Side-chain swaps in a minibinder against a DUF1652 protein

The target, a DUF1652 domain-containing protein from Methylotenera (possibly one domain of it): MKTNKALENVTSNQASCLRILLSKNESGQIVFCENCNVAELELGAISVRIEAGTLPILKRLLADAVTRLALYEQEKAIFARESPLYPSMH

The starting binder, 88 residues long: NLKNPKSNQDIIDYIRELGEREIRRVMRRVGPKSKLKITLEAFEDSKGDVRIRIDIFNATERELVLALALVAKVAAAAKEAKRRLRQN

Predicted starting complex, target first:
Amino acid sequence: MKTNKALENVTSNQASCLRILLSKNESGQIVFCENCNVAELELGAISVRIEAGTLPILKRLLADAVTRLALYEQEKAIFARESPLYPSMH
Amino acid sequence: NLKNPKSNQDIIDYIRELGEREIRRVMRRVGPKSKLKITLEAFEDSKGDVRIRIDIFNATERELVLALALVAKVAAAAKEAKRRLRQN
Repeated sequence: MKTNKALENVTSNQASCLRILLSKNESGQIVFCENCNVAELELGAISVRIEAGTLPILKRLLADAVTRLALYEQEKAIFARESPLYPSMH
Repeated sequence: NLKNPKSNQDIIDYIRELGEREIRRVMRRVGPKSKLKITLEAFEDSKGDVRIRIDIFNATERELVLALALVAKVAAAAKEAKRRLRQN
């Protein structure tokens, strides 16, 4: 009785993990496994699984990186206007 | 560096070895009191494509940064190995 239920529970947990699409774009997708409380970041041939509660930490890291990259590119454009790399070509 | 991959299995074997080495490096850095767990699987899916799965559990913010650096290194190595396989 209990042995059969334990085997079915193990099989059901493996076979019945619901995957809920959280986000998708050209670069990849993020899927939530409800039974595991895990977010899976599917980025082409690589997938990374993290606890769902880690997503806010990753979001903050990425947002900071995007902001820093934008500031770097803005600074670089200012320097290019001041001393353009190709002012004498044509 | 995998210079002459001749098959997907060569890439899988290489990525597994690289992953084990890089996981050991991270675990040494975070120390024995850390609850961080990183695992890596590399395999060929039913379509014949090489896939890599990396699990990162119990990471603090600093440990997540270290683990993501490992992911980036594995991703770059896999991309280059696949490119070289296409050229061979």

The site combined a strand edge with a neighbouring helix. The binder's second strand paired through backbone hydrogen bonds with target Ala45, Ser47 and Arg49. Its second helix lay against target Val48 and the helix bearing Thr54, Ile57, Leu58 and Leu61.

All structures and effects reported here were computed, and none was measured. Each design was built from and compared with the reference, meaning the best binder up to that point.

1. Three binder swaps came together: isoleucine 56 to tryptophan, leucine 64 to phenylalanine and alanine 75 to leucine. Ile56 had rested on target Val48, Leu64 on target Thr54 and Ile57, and Ala75 had grazed target Ile46. After these swaps, predicted affinity was lower. No reliable complex emerged. The added bulk may have crowded the interface, but no single swap could be blamed.

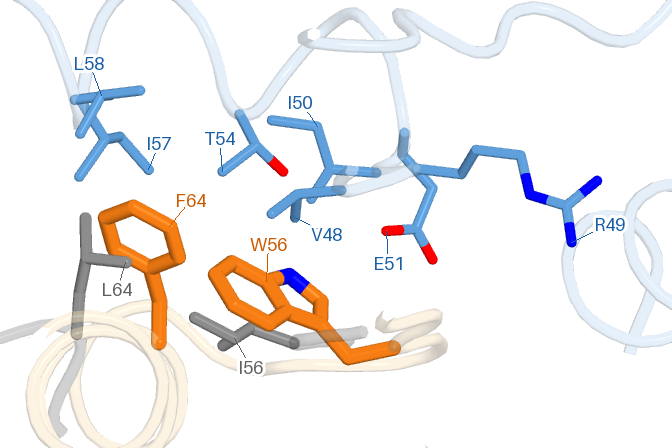
Isoleucine 56 to tryptophan and leucine 64 to phenylalanine near target Val48, Thr54 and Ile57, with old side chains gray, new ones orange and target residues blue. These views use one predicted model apiece and draw its polar contacts as dashes; the discussion ignores those that don't recur across predictions.

2. The swap was arginine 53 to histidine. Binder Arg53 had lain against target Arg49, bringing two positive charges together. The variant showed no predicted gain or loss. His53 touched target Ser47 instead, so removing the like-charge pairing was apparently not enough to help.

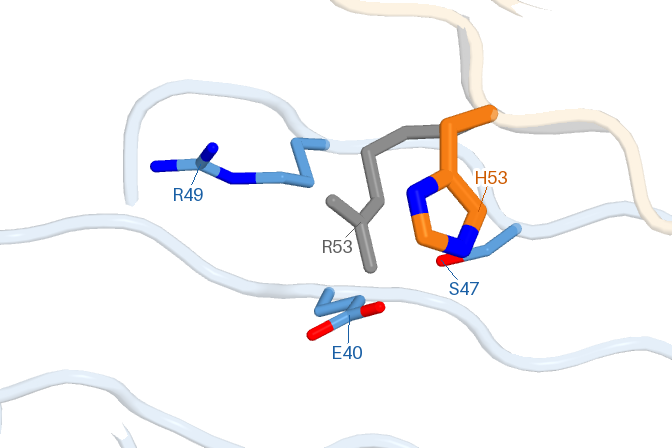
Arginine 53 to histidine, beside target Ser47 and Arg49.

3. This design changed arginine 51 to asparagine. Binder Arg51 had hydrogen-bonded to the backbone of target Gly44 and leaned on Ala45. Given asparagine, the binder was expected to bind no differently. Asn51 only brushed those residues, and the salt bridge from binder Glu61 to target Arg60 also vanished, suggesting that these contacts contributed little.

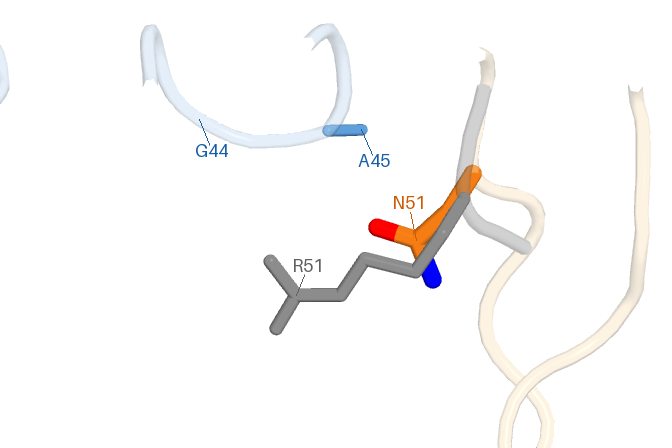
Arginine 51 to asparagine, near target Gly44 and Ala45.

4. The swap was aspartate 55 to tyrosine. Binder Asp55 had lain against target Arg49 in a salt bridge. After the swap, modelled affinity was lower. The binder's placement became uncertain, leaving no contacts to read. Either the lost charge or the bulky ring could have been responsible.

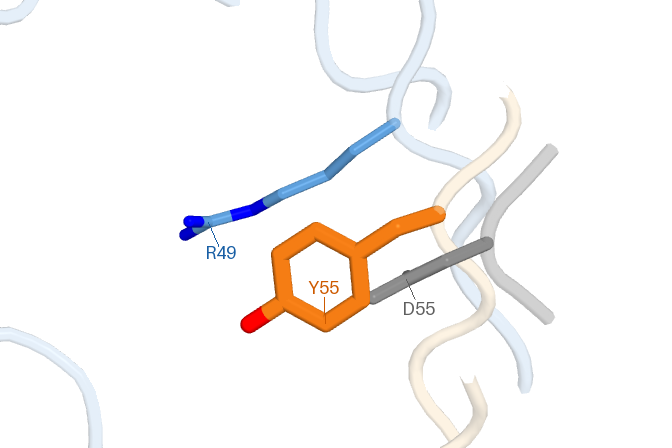
Aspartate 55 to tyrosine, beside target Arg49.

5. This design combined arginine 51 to tyrosine, isoleucine 56 to arginine and alanine 75 to valine. The old residues had met target Gly44 and Ala45, Val48 and Arg49, and (faintly) Ile46, respectively. The variant was dropped, with far worse predicted binding and no dependable pose. A charge facing hydrophobic Val48 was a plausible cause, though this design could not separate the three swaps.

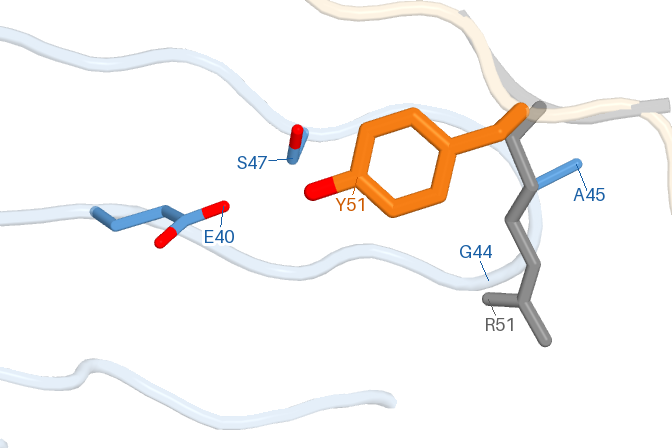
Arginine 51 to tyrosine near target Gly44 and Ala45, with the variant laid onto the earlier design's pose.

6. The swap was leucine 68 to tryptophan, in the binder's second helix. Leu68 had scarcely reached target Leu58 and Leu61. Given tryptophan, the binder was expected to bind better, and this became the reference. Trp68 pressed on both leucines and on target Val48, while binder Ile54 gained contact with target Ile46. The broad ring probably filled hydrophobic space between the target's strand and helix.

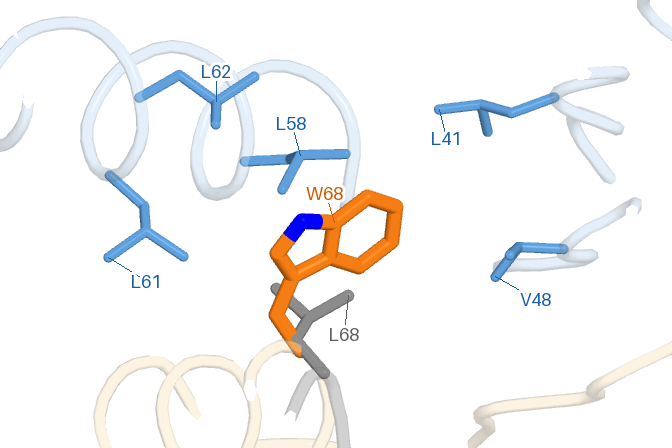
Leucine 68 to tryptophan, among target Val48, Leu58 and Leu61.

7. This design changed asparagine 58 to glycine, in the loop after the binder's pairing strand. Asn58 had made a backbone hydrogen bond to target Glu51. After the swap, predicted affinity was higher, and Gly58 was carried forward. The hydrogen bond remained, while binder Ile54 lost contact with target Ile46. The contacts did not explain the gain, although glycine's backbone freedom may have eased the turn.

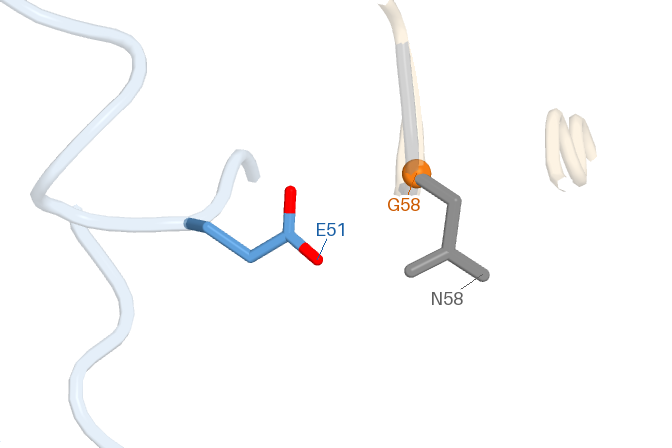
Asparagine 58 to glycine, beside target Glu51.

8. The swap was glutamate 61 to tyrosine, in the same loop. Binder Glu61 had touched target Ile57 and formed a salt bridge with Arg60. The variant came out level in predicted binding. Tyr61 lay against target Ile57, Arg60 and Leu61, so broader packing may have offset a salt bridge of modest value.

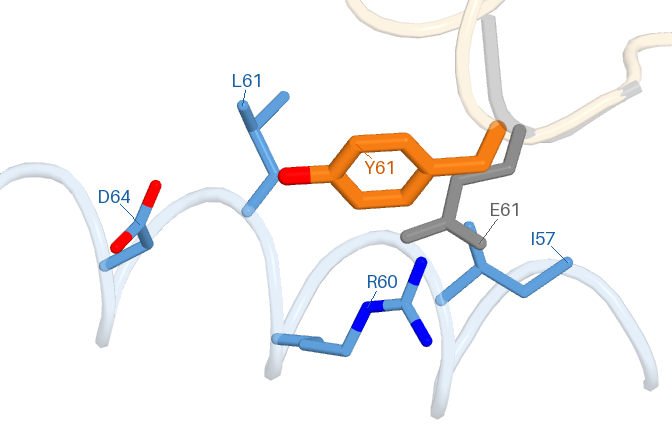
Glutamate 61 to tyrosine, near target Ile57, Arg60 and Leu61.

9. This design changed leucine 64 to glutamine. In the reference, binder Leu64 had nestled against target Thr54, Ile57 and Leu58. Given glutamine, the binder was expected to bind worse. Gln64 only skimmed all three, although binder Trp68 gained contact with target Leu41. A polar amide was probably a poor match for this mostly hydrophobic patch.

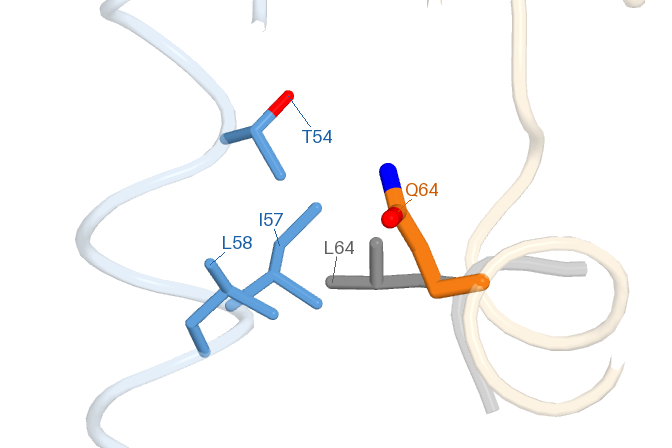
Leucine 64 to glutamine, facing target Thr54, Ile57 and Leu58.

10. The swap was isoleucine 56 to arginine, this time alone. Binder Ile56 had covered target Val48 and paired with the backbone of Arg49. After the swap, computed affinity was far lower, with no trustworthy pose. Burying a long, charged side chain was probably costly, and this swap could have sufficed to cause the loss in design 5.

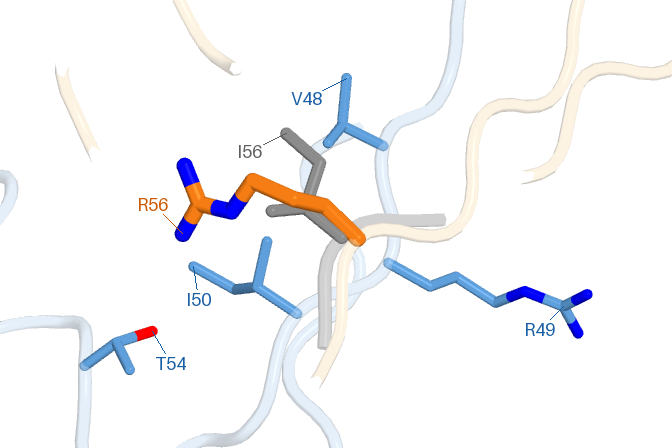
Isoleucine 56 to arginine, near target Val48, Arg49 and Ile50.

11. This design changed isoleucine 54 to valine. Binder Ile54 had formed backbone hydrogen bonds with target Ser47 and Arg49. The variant was predicted to bind about as well as the reference. Val54 kept those bonds, and binder Ala75 came against target Ile46. Both isoleucine and valine are branched, hydrophobic strand formers, which likely made them interchangeable here.

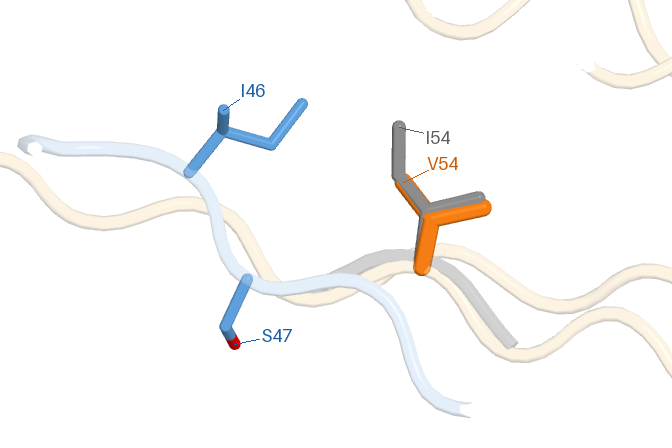
Isoleucine 54 to valine, beside target Ile46 and Ser47.

12. The swap was tryptophan 68 to leucine. Binder Trp68 had spanned target Val48, Leu58 and Leu61. Given leucine again, the binder was expected to bind far worse. Leu68 hardly reached the two leucines, and binder Leu64 lost contact with target Leu58. Hydrophobic character alone seemed insufficient without the ring's reach.

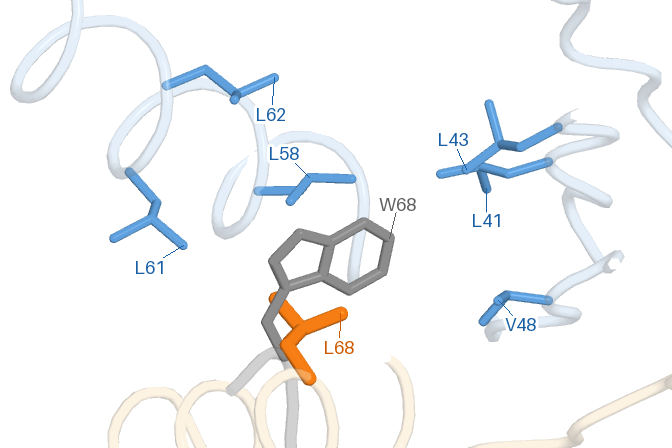
Tryptophan 68 to leucine, among target Val48, Leu58 and Leu61.

13. This design combined arginine 53 to valine, valine 65 to proline and lysine 82 to arginine. Binder Arg53 had sat near the like charge of target Arg49, while Val65 and Lys82 had grazed target Leu61 and Ala45, respectively. After these swaps, predicted affinity was higher, and all three entered the reference. Val53 rested on target Arg49 and Pro65 on Leu61. Arg82 remained marginal, and binder Arg51 stopped leaning on target Ala45. Closer packing may have helped, but no swap could be credited individually, and removing the charge at 53 had not helped in design 2.

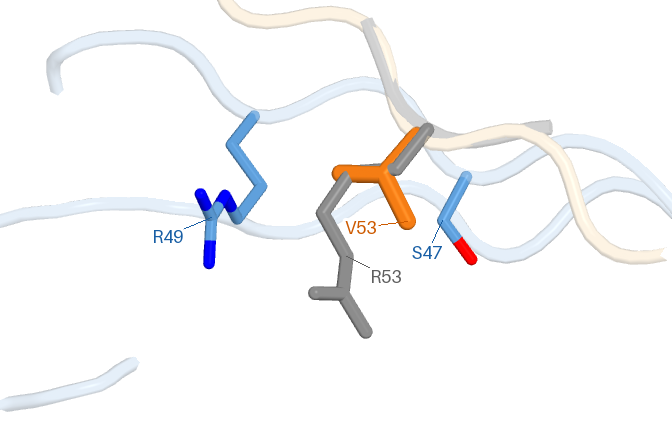
Arginine 53 to valine, beside target Ser47 and Arg49.

14. Tryptophan 68 to leucine was tried in the new reference, where the ring still lay on target Val48, Leu58 and Leu61. The variant was dropped, being predicted to bind far worse. Leu68 again made only glancing contact with the leucines, so the three recent swaps apparently could not substitute for the ring.

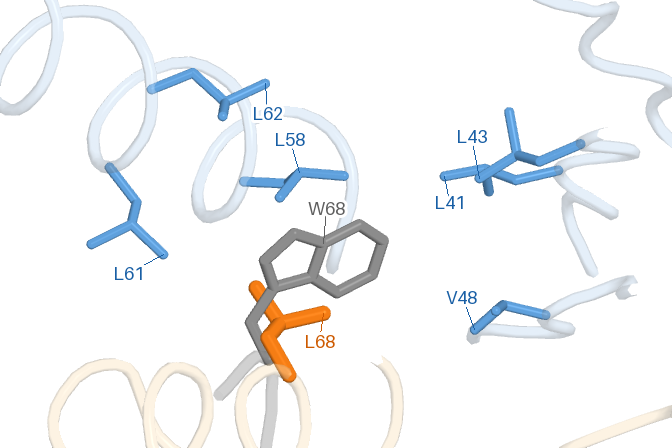
Tryptophan 68 to leucine, with target Val48, Leu58 and Leu61 around it.

15. The swap was aspartate 55 to glutamine. Binder Asp55 had held its salt bridge with target Arg49. Given glutamine, the binder was expected to bind much the same. Gln55 lay against that arginine and hydrogen-bonded to it, while binder Ile56 lost contact with target Val48. A neutral partner seemed adequate, so tyrosine's cost in design 4 more likely came from its bulk or shape than from the missing charge.

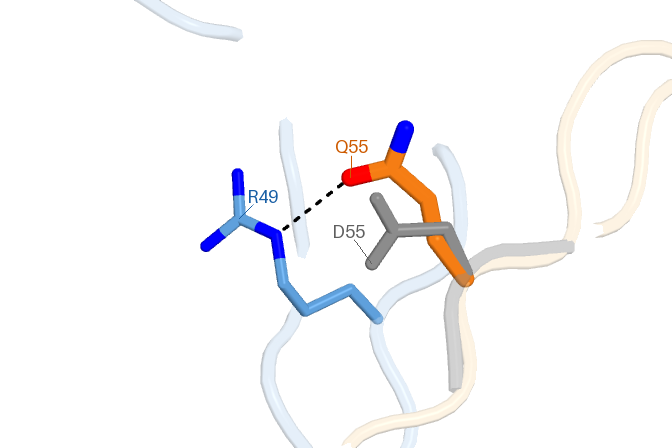
Aspartate 55 to glutamine, beside target Arg49.

16. This design changed alanine 75 to proline, within the binder's second helix. Ala75 had only brushed target Ile46. After the swap, modelled affinity was lower. Pro75 made firmer contact with that isoleucine, but binder Val53 and Ile56 came away from target Arg49 and Val48, respectively. Proline lacks the backbone hydrogen that a helix needs midway along, so it may have distorted the fold.

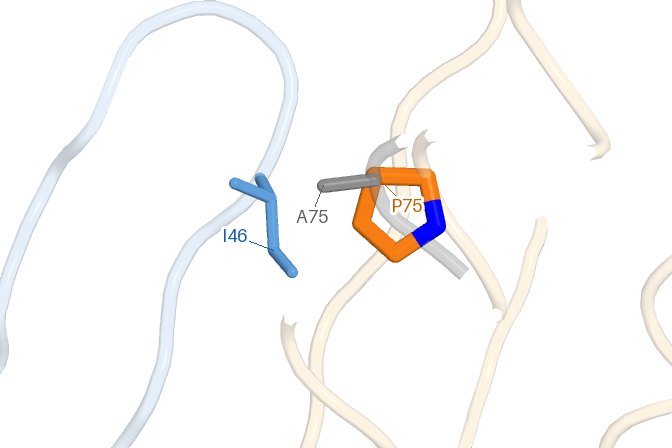
Alanine 75 to proline, near target Ile46.

17. This design combined isoleucine 54 to asparagine, isoleucine 56 to threonine and glutamate 61 to glutamine. The isoleucines had paired with the target strand, Ile56 also covering target Val48, and Glu61 had met target Ile57 and Arg60. The variant was dropped for far worse predicted binding. Backbone pairing survived, but Asn54 now touched target Val48 in place of residue 56, and Gln61 kept only the Ile57 contact. Since losing the salt bridge had been tolerated before, the two polar strand residues were the likelier cause, though neither was isolated.

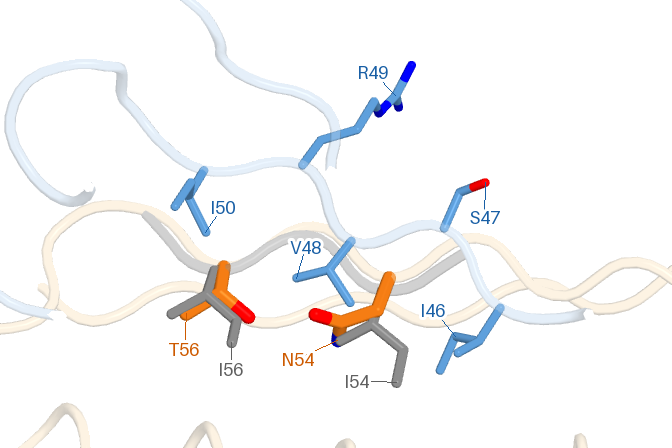
Isoleucine 54 to asparagine and isoleucine 56 to threonine, along target Ile46 to Ile50.

The best binder overall was design 13: NLKNPKSNQDIIDYIRELGEREIRRVMRRVGPKSKLKITLEAFEDSKGDVRIVIDIFGATERELPLAWALVAKVAAAAKEARRRLRQN

It carried Val53, Gly58, Pro65, Trp68 and Arg82. Its modelled interface was confident, and it was predicted to bind far better than the start.

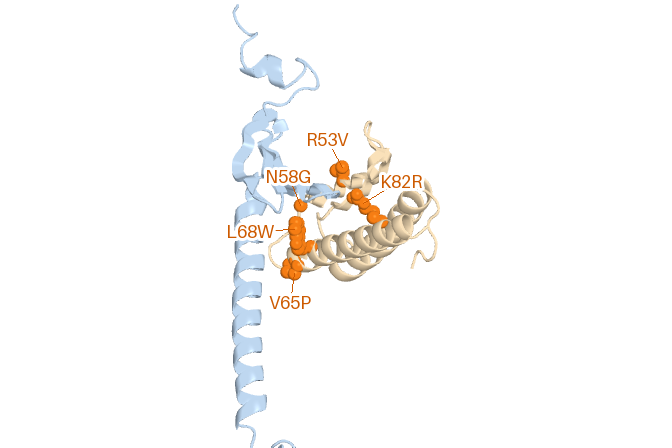
The whole final complex, with the target pale blue, the binder pale orange and side chains that differ from the start as orange spheres.

The predictions favored a binder that paired backbones with the target strand through positions 52, 54 and 56 and covered the adjoining hydrophobic surface. The clearest preference was for tryptophan over leucine at binder position 68, reaching target Val48, Leu58 and Leu61. They also favored leucine at 64 against the target helix, isoleucine at 56 over Val48, isoleucine or valine at 54, and glycine at 58. Binder Ile52, Phe57 and Val71 supplied further packing but were never varied, and Val53, Pro65 and Arg82 were supported only as a group.

Binder positions 51, 53 and 61 tolerated some variety, and 55 accepted aspartate or glutamine opposite target Arg49, so neither salt bridge appeared essential. The predictions argued against arginine at 56, glutamine at 64, tyrosine at 55, proline at 75 and, less certainly, polar residues at both 54 and 56.